# A helical minibinder against a YdhG-like protein

The starting design is an 81-residue minibinder that lays helices 2 and 5 across the strands and loops of a YdhG-like domain-containing protein from Alphaproteobacteria. All structures here, and all gains, losses and ties, are computed rather than measured.

Target: MAANDGGEGPGMVQSQATSVDDWLDGLAAAERPIFEQLRAACRQELANWEERMQWGMPGYGPSGRDNAVSFNAQKRHIAFYAGPTTVERFRERLAGIDCGKGCVRYRNTDRIDFAVLRAMLRDIHTRGGTMCRS

Starting design: NILDKIVELFPEAIEMFSDLIDSEKTKKKFKEALEKNMPGVGKVEDGENPEEVRKKFEPEFEKVMQEQMEAYDEEEEKKAQ

Here is the predicted structure of the unmutated complex.
């Protein structure tokens, strides 16, 4: 239990973590369980995709390719980066949830509908991360 | 144009984080951050191997992306208040 772990507060999750395990260990204890649920959903729905840190946050992508989905802890919300195609396809099922062009912002963890989130993950997985063309 | 080079090198990131280029104001901030932190990427010749160039600049790009997404998300949190 090093004092160093207390240097990163909510909404500024460290960008230096080299694994998703290390990233989770850096979260405040109250926040960790919901992100463990997100991780579990990703691992289950994104079969055979690699889990890794990219762009300073946890994410998943086909082996040898960039991550196609990511999530991060922000000061007052969870950011789920599903990309613009998936966000548009699920806009009705995400009614009442703050969404940008390519992201879903969950401000209240009670409002995370994991059935919808898992469906978004399956949609991303079925399309095979088609944004990776280079 | 530095942004054109970035889209060429990191198209997946630009798609996933497309909110950074969705408005002229946000796009300007993103371009300014790229110019400040990655000036060498604008000097890359068209004939160079994209994968080698990508690996060379990826650490700097990741730092810029992290910082810009944090700033963007913080601004969005203030609006949602």
């Amino acid at each position: 239990m090093a004092a160093n772990d207390g240097g990163e507060g909510p909404g500024m999750v460290q960008s230096q973590a080299t694994s998703v395990d290390d990233w989770l260990d850096g979260l405040a204890a109250a926040e960790r369980p919901i992100f463990e649920q997100l991780r579990a959903a990703c691992r289950q729905e994104l079969a055979n995709w690699e889990e890794r840190m990219q762009w300073g946050m946890p994410g998943y992508g086909p082996s040898g390719r960039d991550n196609a989905v990511s999530f991060n802890a922000q000061k007052r919300h969870i950011a789920f980066y599903a990309g613009p195609t998936t966000v548009e396809r699920f806009r009705e099922r995400l009614a009442g949830i703050d969404c940008g062009k390519g992201c879903v912002r969950y401000r209240n963890t009670d409002r995370i509908d994991f059935a919808v989130l898992r469906a978004m993950l399956r949609d991303i997985h079925t399309r095979g991360g088609t944004m990776c063309r280079s | 144009n530095i942004l054109d080079k970035i889209v060429e090198l990191f198209p997946e990131a630009i798609e996933m984080f497309s909110d950074l280029i969705d408005s002229e104001k946000t796009k300007k901030k993103f371009k300014e951050a790229l110019e400040k932190n990655m000036p060498g990427v604008g000097k890359v010749e068209d004939g160079e191997n994209p994968e080698e160039v990508r690996k060379k600049f990826e650490p700097e790009f990741e730092k810029v992306m992290q910082e810009q997404m944090e700033a963007y998300d913080e601004e969005e949190e203030k609006k949602a208040q």

On helix 2, M16 and F17 rest against target W55 and Y81, while D19 hydrogen-bonds to the backbone of target K101 and G102. Helix 5 runs from target D66, past W55, to the target's Q74–H77 loop and R105.

## Helix 2 and the surface around target W55

The first mutant is D22N, at an aspartate that forms a salt bridge with target K101. The swap raises predicted affinity. N22 has no lasting target contact in this model, while far away E77 gains a salt bridge to target R76 and E74 loses one to target K75. The local contacts do not explain the gain. D22N enters the parent sequence, the best design so far, on which each new mutant is built.

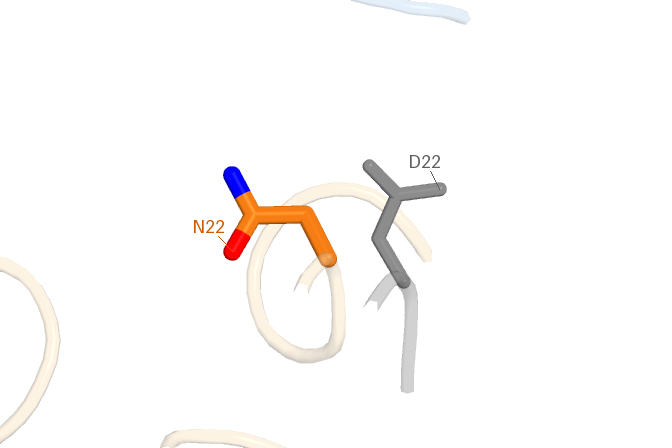
D22N, with the old binder laid onto the new pose, old side chain gray and new orange; target residues, blue in close-ups, are too distant to appear. The close-ups each come from a single predicted structure, whose polar contacts are dashed; the text follows the consensus of the predictions, so the two can differ.

E12K/A13P changes a glutamate that lies near target D66 and pairs with target R133, and an alanine resting on target W55. This mutant is expected to lose affinity. K12 lies against target D66 and P13 still meets W55, but the R133 salt bridge is gone. That loss, or proline's constraint on the helix, may outweigh the relief of charge repulsion.

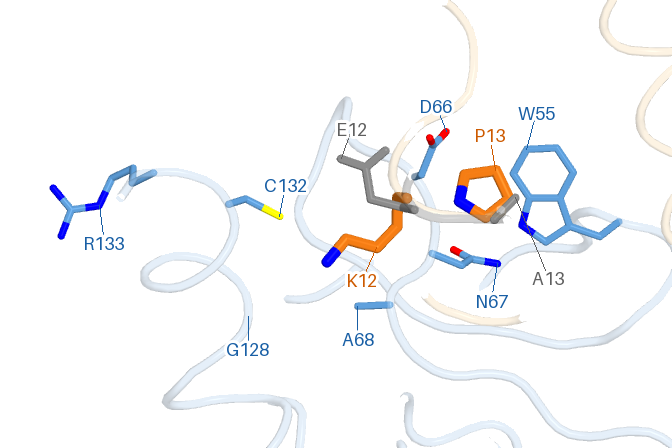
E12K/A13P with target W55, D66 and R133.

Q66S shortens a helix 5 glutamine that leans on target S15. The computed call is weaker binding than the parent sequence. S66 only grazes target W55, suggesting that serine is too short to fill this space.

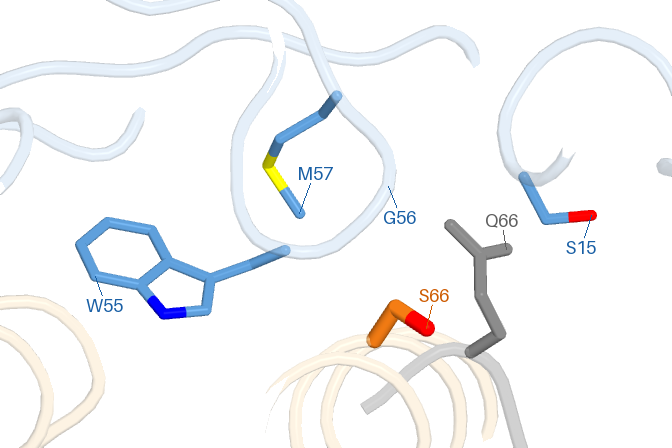
Q66S with target S15, W55, G56 and M57.

L20A trims a leucine that just brushes target Y81. With it, the modelled binder holds the target less firmly. A20 makes no lasting target contact. So little interface is lost that the leucine may matter mainly for the binder's own packing.

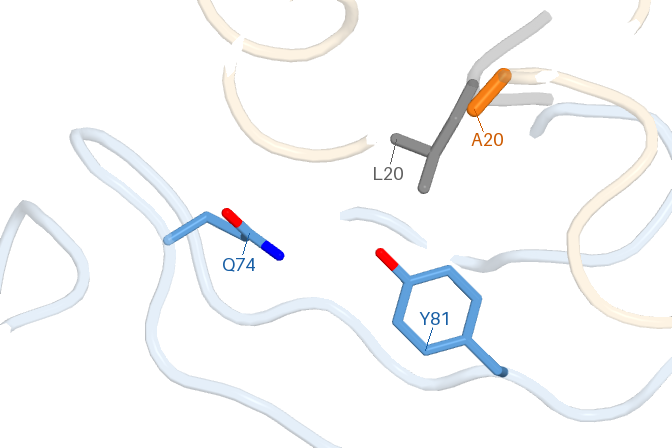
L20A with target Q74 and Y81.

## Helix 5 along the target's strands and loops

Y72F removes the hydroxyl from a tyrosine that sits against target H77 and hydrogen-bonds to target R105. The change is predicted to be neutral. F72 lies against both residues, which may offset the missing hydrogen bond. The parent sequence keeps Y72.

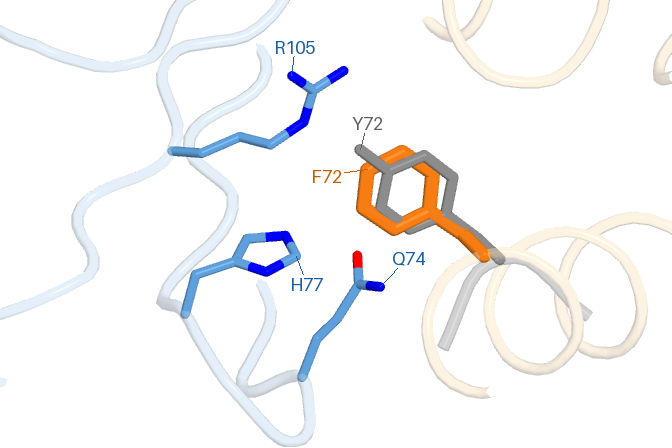
Y72F with target Q74, H77 and R105.

In M69I/D73E, the old methionine touches target M57 and makes a backbone hydrogen bond to target Q74, while the aspartate bonds to target Q74 and the K75 backbone. Together the swaps raise computed affinity. I69 keeps the M57 contact, and E73 hydrogen-bonds to target H77 and Y81. Glutamate's extra methylene plausibly lets it reach both, though this mutant alone cannot divide the credit. Both swaps are carried forward.

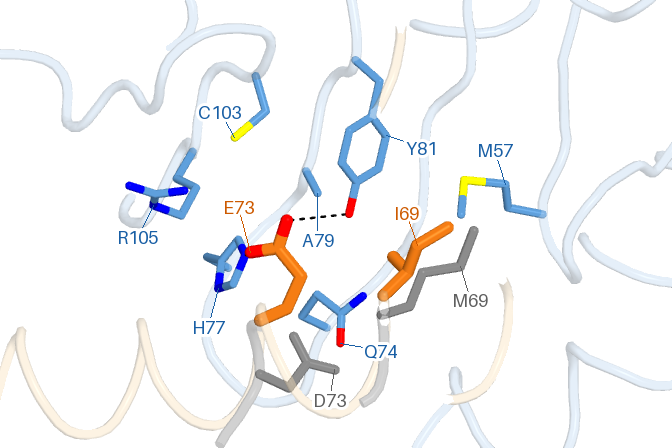
M69I/D73E with target M57, Q74, H77 and Y81, the old binder laid onto the new pose.

I69R replaces the isoleucine now resting on target M57. This mutant is predicted to lose a great deal of affinity. R69 touches target M57 and Y81 and even bonds to the W55 backbone, but burying a charge among these largely nonpolar side chains probably costs more than the contacts return.

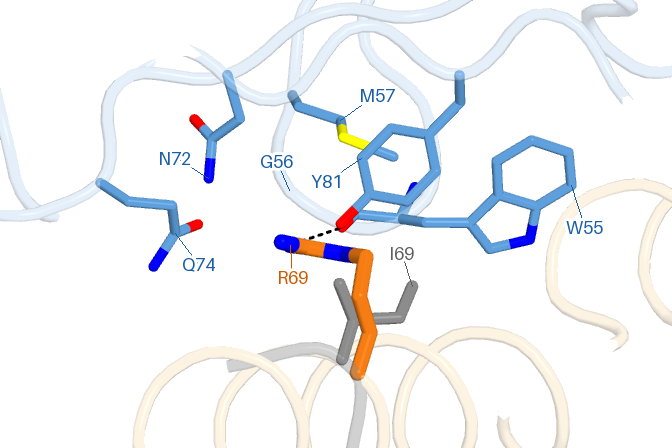
I69R with target W55, M57 and Y81.

E73P/E77D alters two glutamates: E73 bonds to target H77 and Y81, and E77 to target H77 and the K75–H77 backbone. The modelled call is much weaker binding. Neither new residue keeps a stable contact, and E76 loses its salt bridge to target R105. Proline likely distorts the helix, and aspartate may fall short of the loop.

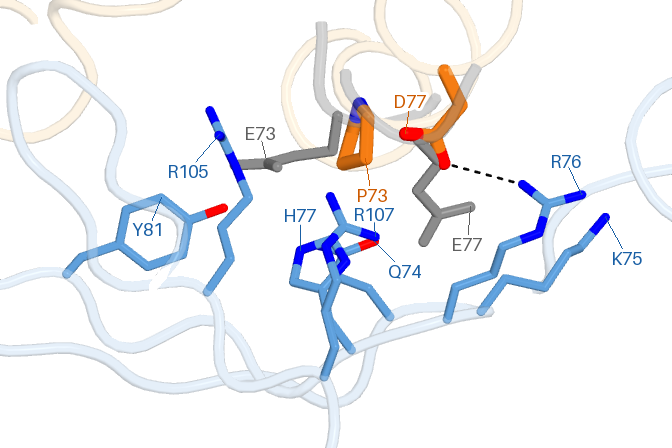
E73P/E77D with target Q74–H77, Y81 and R105.

E62T/Y72T replaces a glutamate that lies on target Q54 and W55 and bonds to the W55 backbone, plus the tyrosine bonded to target R105. The binder is expected to hold the target less firmly. T62 touches W55 without that bond, T72 loses touch with the target, and I69 comes off target M57. Short, branched threonine may lack the reach at either site, and it also suits helices poorly.

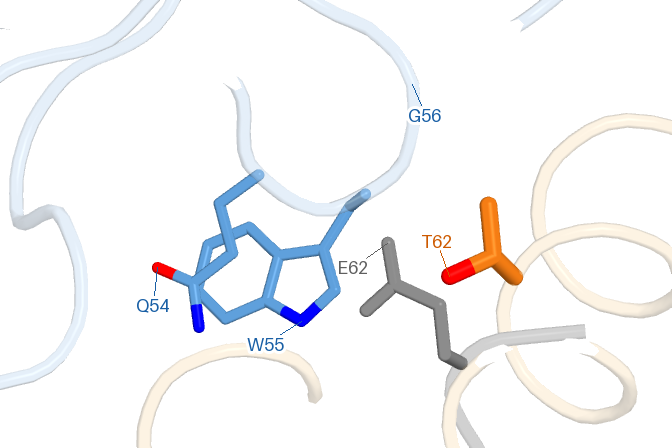
The E62T swap with target Q54, W55 and G56.

## Helix 1 and the edge near target D66

E8F puts an aromatic ring in place of a helix 1 glutamate with no regular target contact. The change helps predicted binding. F8 also stays off the target, but M16 now reaches target S70, S18 target P84, and E70 target V13. The effect seems indirect, perhaps through packing within the binder. E8F joins the parent sequence.

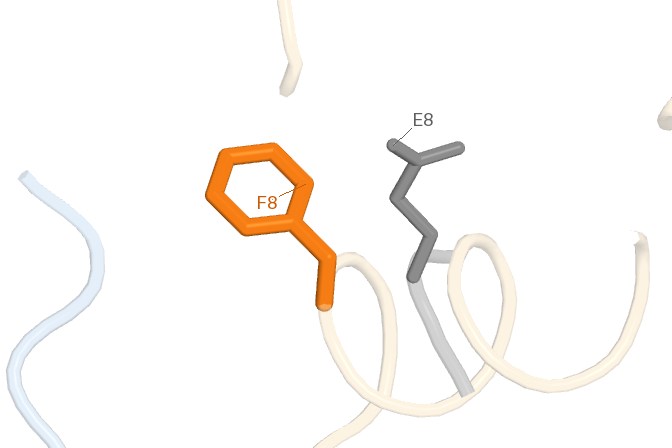
E8F, with no target residue near enough to draw.

A13L/E58T enlarges the alanine on target W55 and replaces a glutamate that bonds to target Q54 near the like-charged D66. The pair sharply lowers computed affinity. L13 still meets W55, T58 makes no lasting contact, and M16 loses target N67 and S70. Leucine may crowd helix 2 outward, or the Q54 bond may be missed.

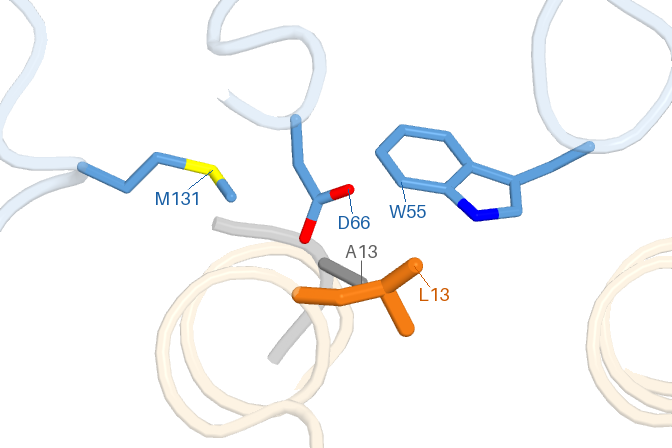
The A13L swap with target W55, D66 and M131.

## Across the two contact helices

I69H/E73M changes the isoleucine on target M57 and the glutamate bonded to target H77 and Y81. The mutant is predicted to lose much of its affinity. It cannot be placed reliably on the target, so its contacts are unknown. Chemically, it puts a polar ring at a nonpolar site and removes a carboxylate from a polar one.

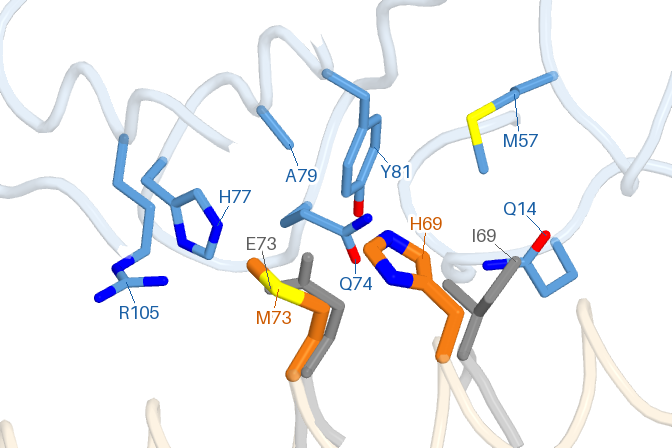
I69H/E73M laid onto the earlier design's pose, with target M57, H77 and Y81.

S18A takes the hydroxyl from a serine touching target P84. The computed call is far weaker binding than the parent sequence. A18 has no stable partner, the binder shifts, and M16 leaves target N67 and A68. Serine may help seat helix 2, although its modest contact hardly explains so large an effect.

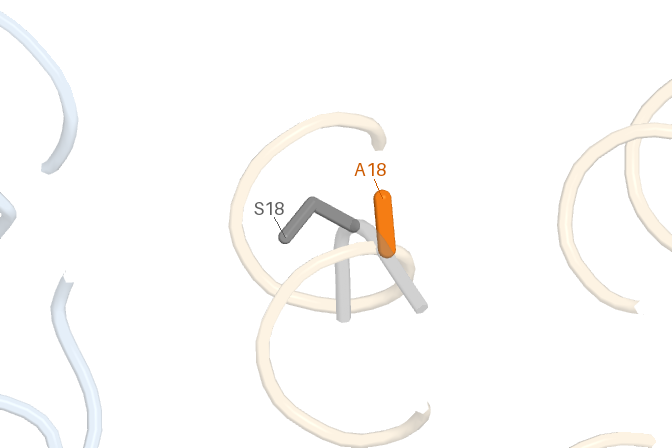
S18A, the old binder laid onto the new pose, with no target residue in drawing range.

E73D restores the starting aspartate where glutamate bonds to target H77 and Y81. The modelled binder holds the target much less firmly. D73 bonds to target Q74 and Y81 but not H77. With position 73 now isolated, the longer side chain looks important, likely because it can bridge H77 and Y81.

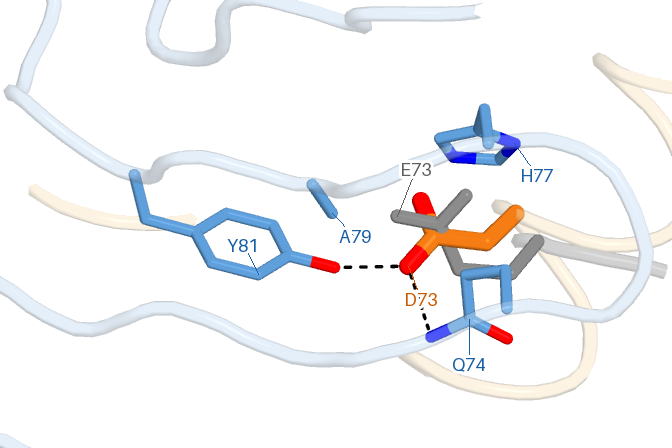
E73D with target Q74, H77, A79 and Y81.

E62K reverses the charge of the glutamate lying on target Q54 and bonded to the W55 backbone. The change badly hurts predicted binding. K62 still touches W55, but its amine cannot accept a hydrogen bond. T62 also lacks this backbone bond, which suggests that merely touching W55 is not enough.

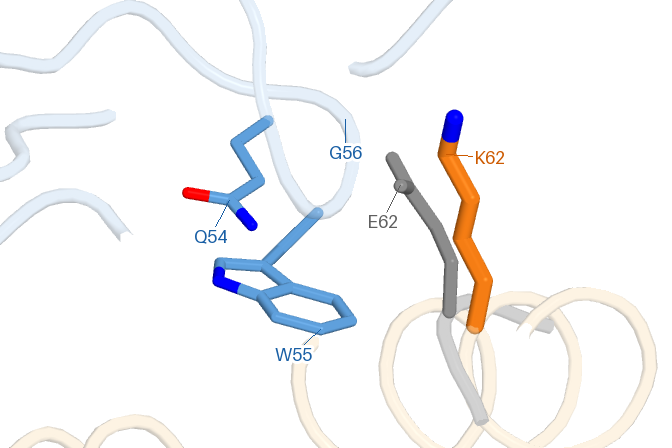
E62K with target Q54, W55 and G56.

E77T shortens the glutamate bonded to target H77 and the R76 backbone. The swap greatly lowers expected affinity. T77 only rests on R76, the binder moves, and M16 loses target N67 and V69. As with the mutant carrying D77, a shorter side chain seems unable to anchor this end of helix 5.

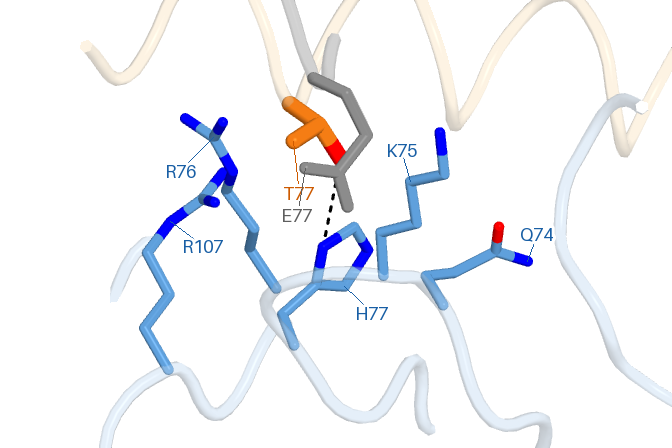
E77T with target K75, R76 and H77.

S18M/E73D changes both the serine on target P84 and the glutamate bridging target H77 and Y81. This mutant is computed to lose affinity heavily. The binder settles differently, with M18 off the target and D73 turned to target Q74 and K75. E73D is already very costly alone, so methionine's share is unclear.

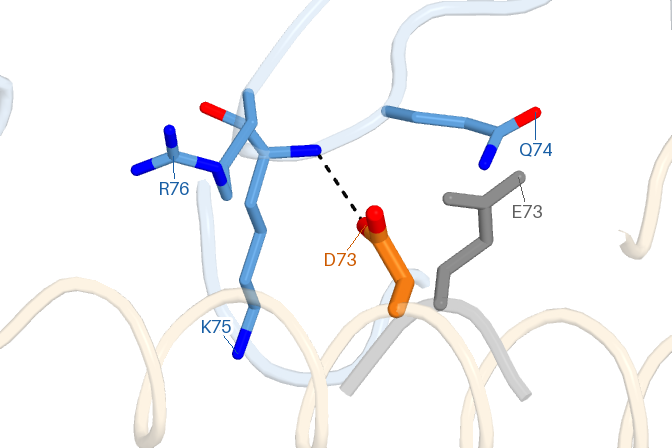
The E73D swap with target Q74, K75 and R76, the old binder laid onto the new pose.

## The ends of helix 5

E76W replaces a glutamate salt-bridged to target R105. The predicted call is weaker binding. W76 spreads over target H77, D98 and R105, but the salt bridge is gone and helix 2 loses contacts with target N67, S70 and P84. The added surface apparently does not repay those losses.

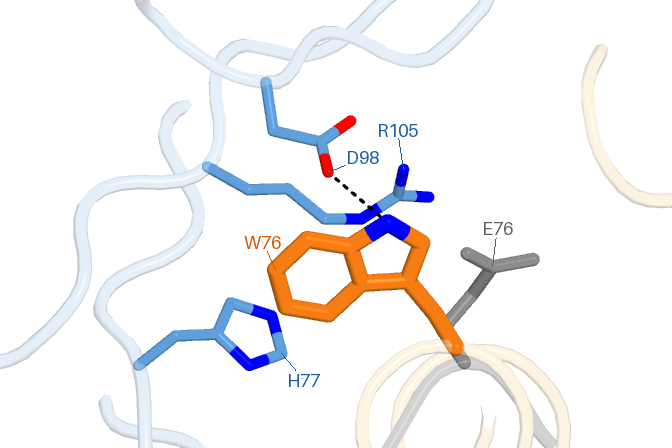
E76W with target H77, D98 and R105.

E51D shortens a glutamate that has no lasting target contact. The modelled binder holds the target about as firmly as before. D51 keeps the charge and also stays clear of the target, which probably explains the tie. The parent sequence retains E51.

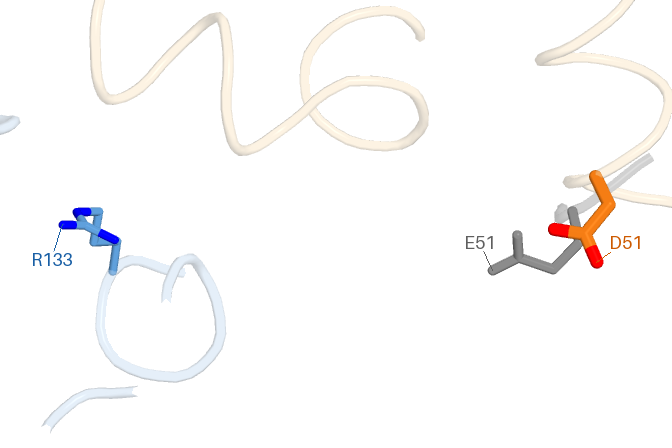
E51D with target R133.

## The whole interface

The best design carries E8F/D22N/M69I/D73E. It is predicted to bind far better than the start, with a confidently modelled interface.

Final design: NILDKIVFLFPEAIEMFSDLINSEKTKKKFKEALEKNMPGVGKVEDGENPEEVRKKFEPEFEKVMQEQIEAYEEEEEKKAQ

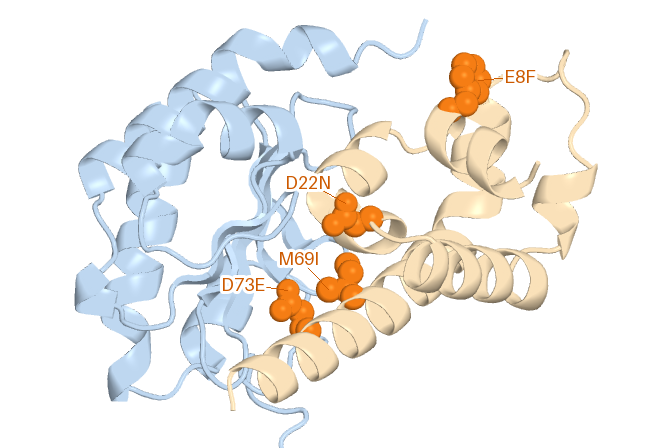
The final complex, target pale blue and binder pale orange, with the E8F/D22N/M69I/D73E side chains as orange spheres.

The predictions favor a nonpolar center over target W55, M57 and Y81, supplied by binder A13, M16, F17, M65 and I69, although M16, F17 and M65 are never varied. Around it they favor glutamates long enough to reach their partners: E62 to the target's W55 backbone, E73 to its H77 and Y81, E76 to its R105, and E77 to its H77 and R76 backbone. They also prefer serine at binder position 18, leucine at 20 and glutamine at 66, along with asparagine at 22 and phenylalanine at 8 for reasons the contacts leave open.

They disfavor shortening or removing the anchoring glutamates, reversing the charge at 62 and placing a charge at 69. Proline in a contact helix and extra bulk at 13 also look risky, though both appear only in double mutants.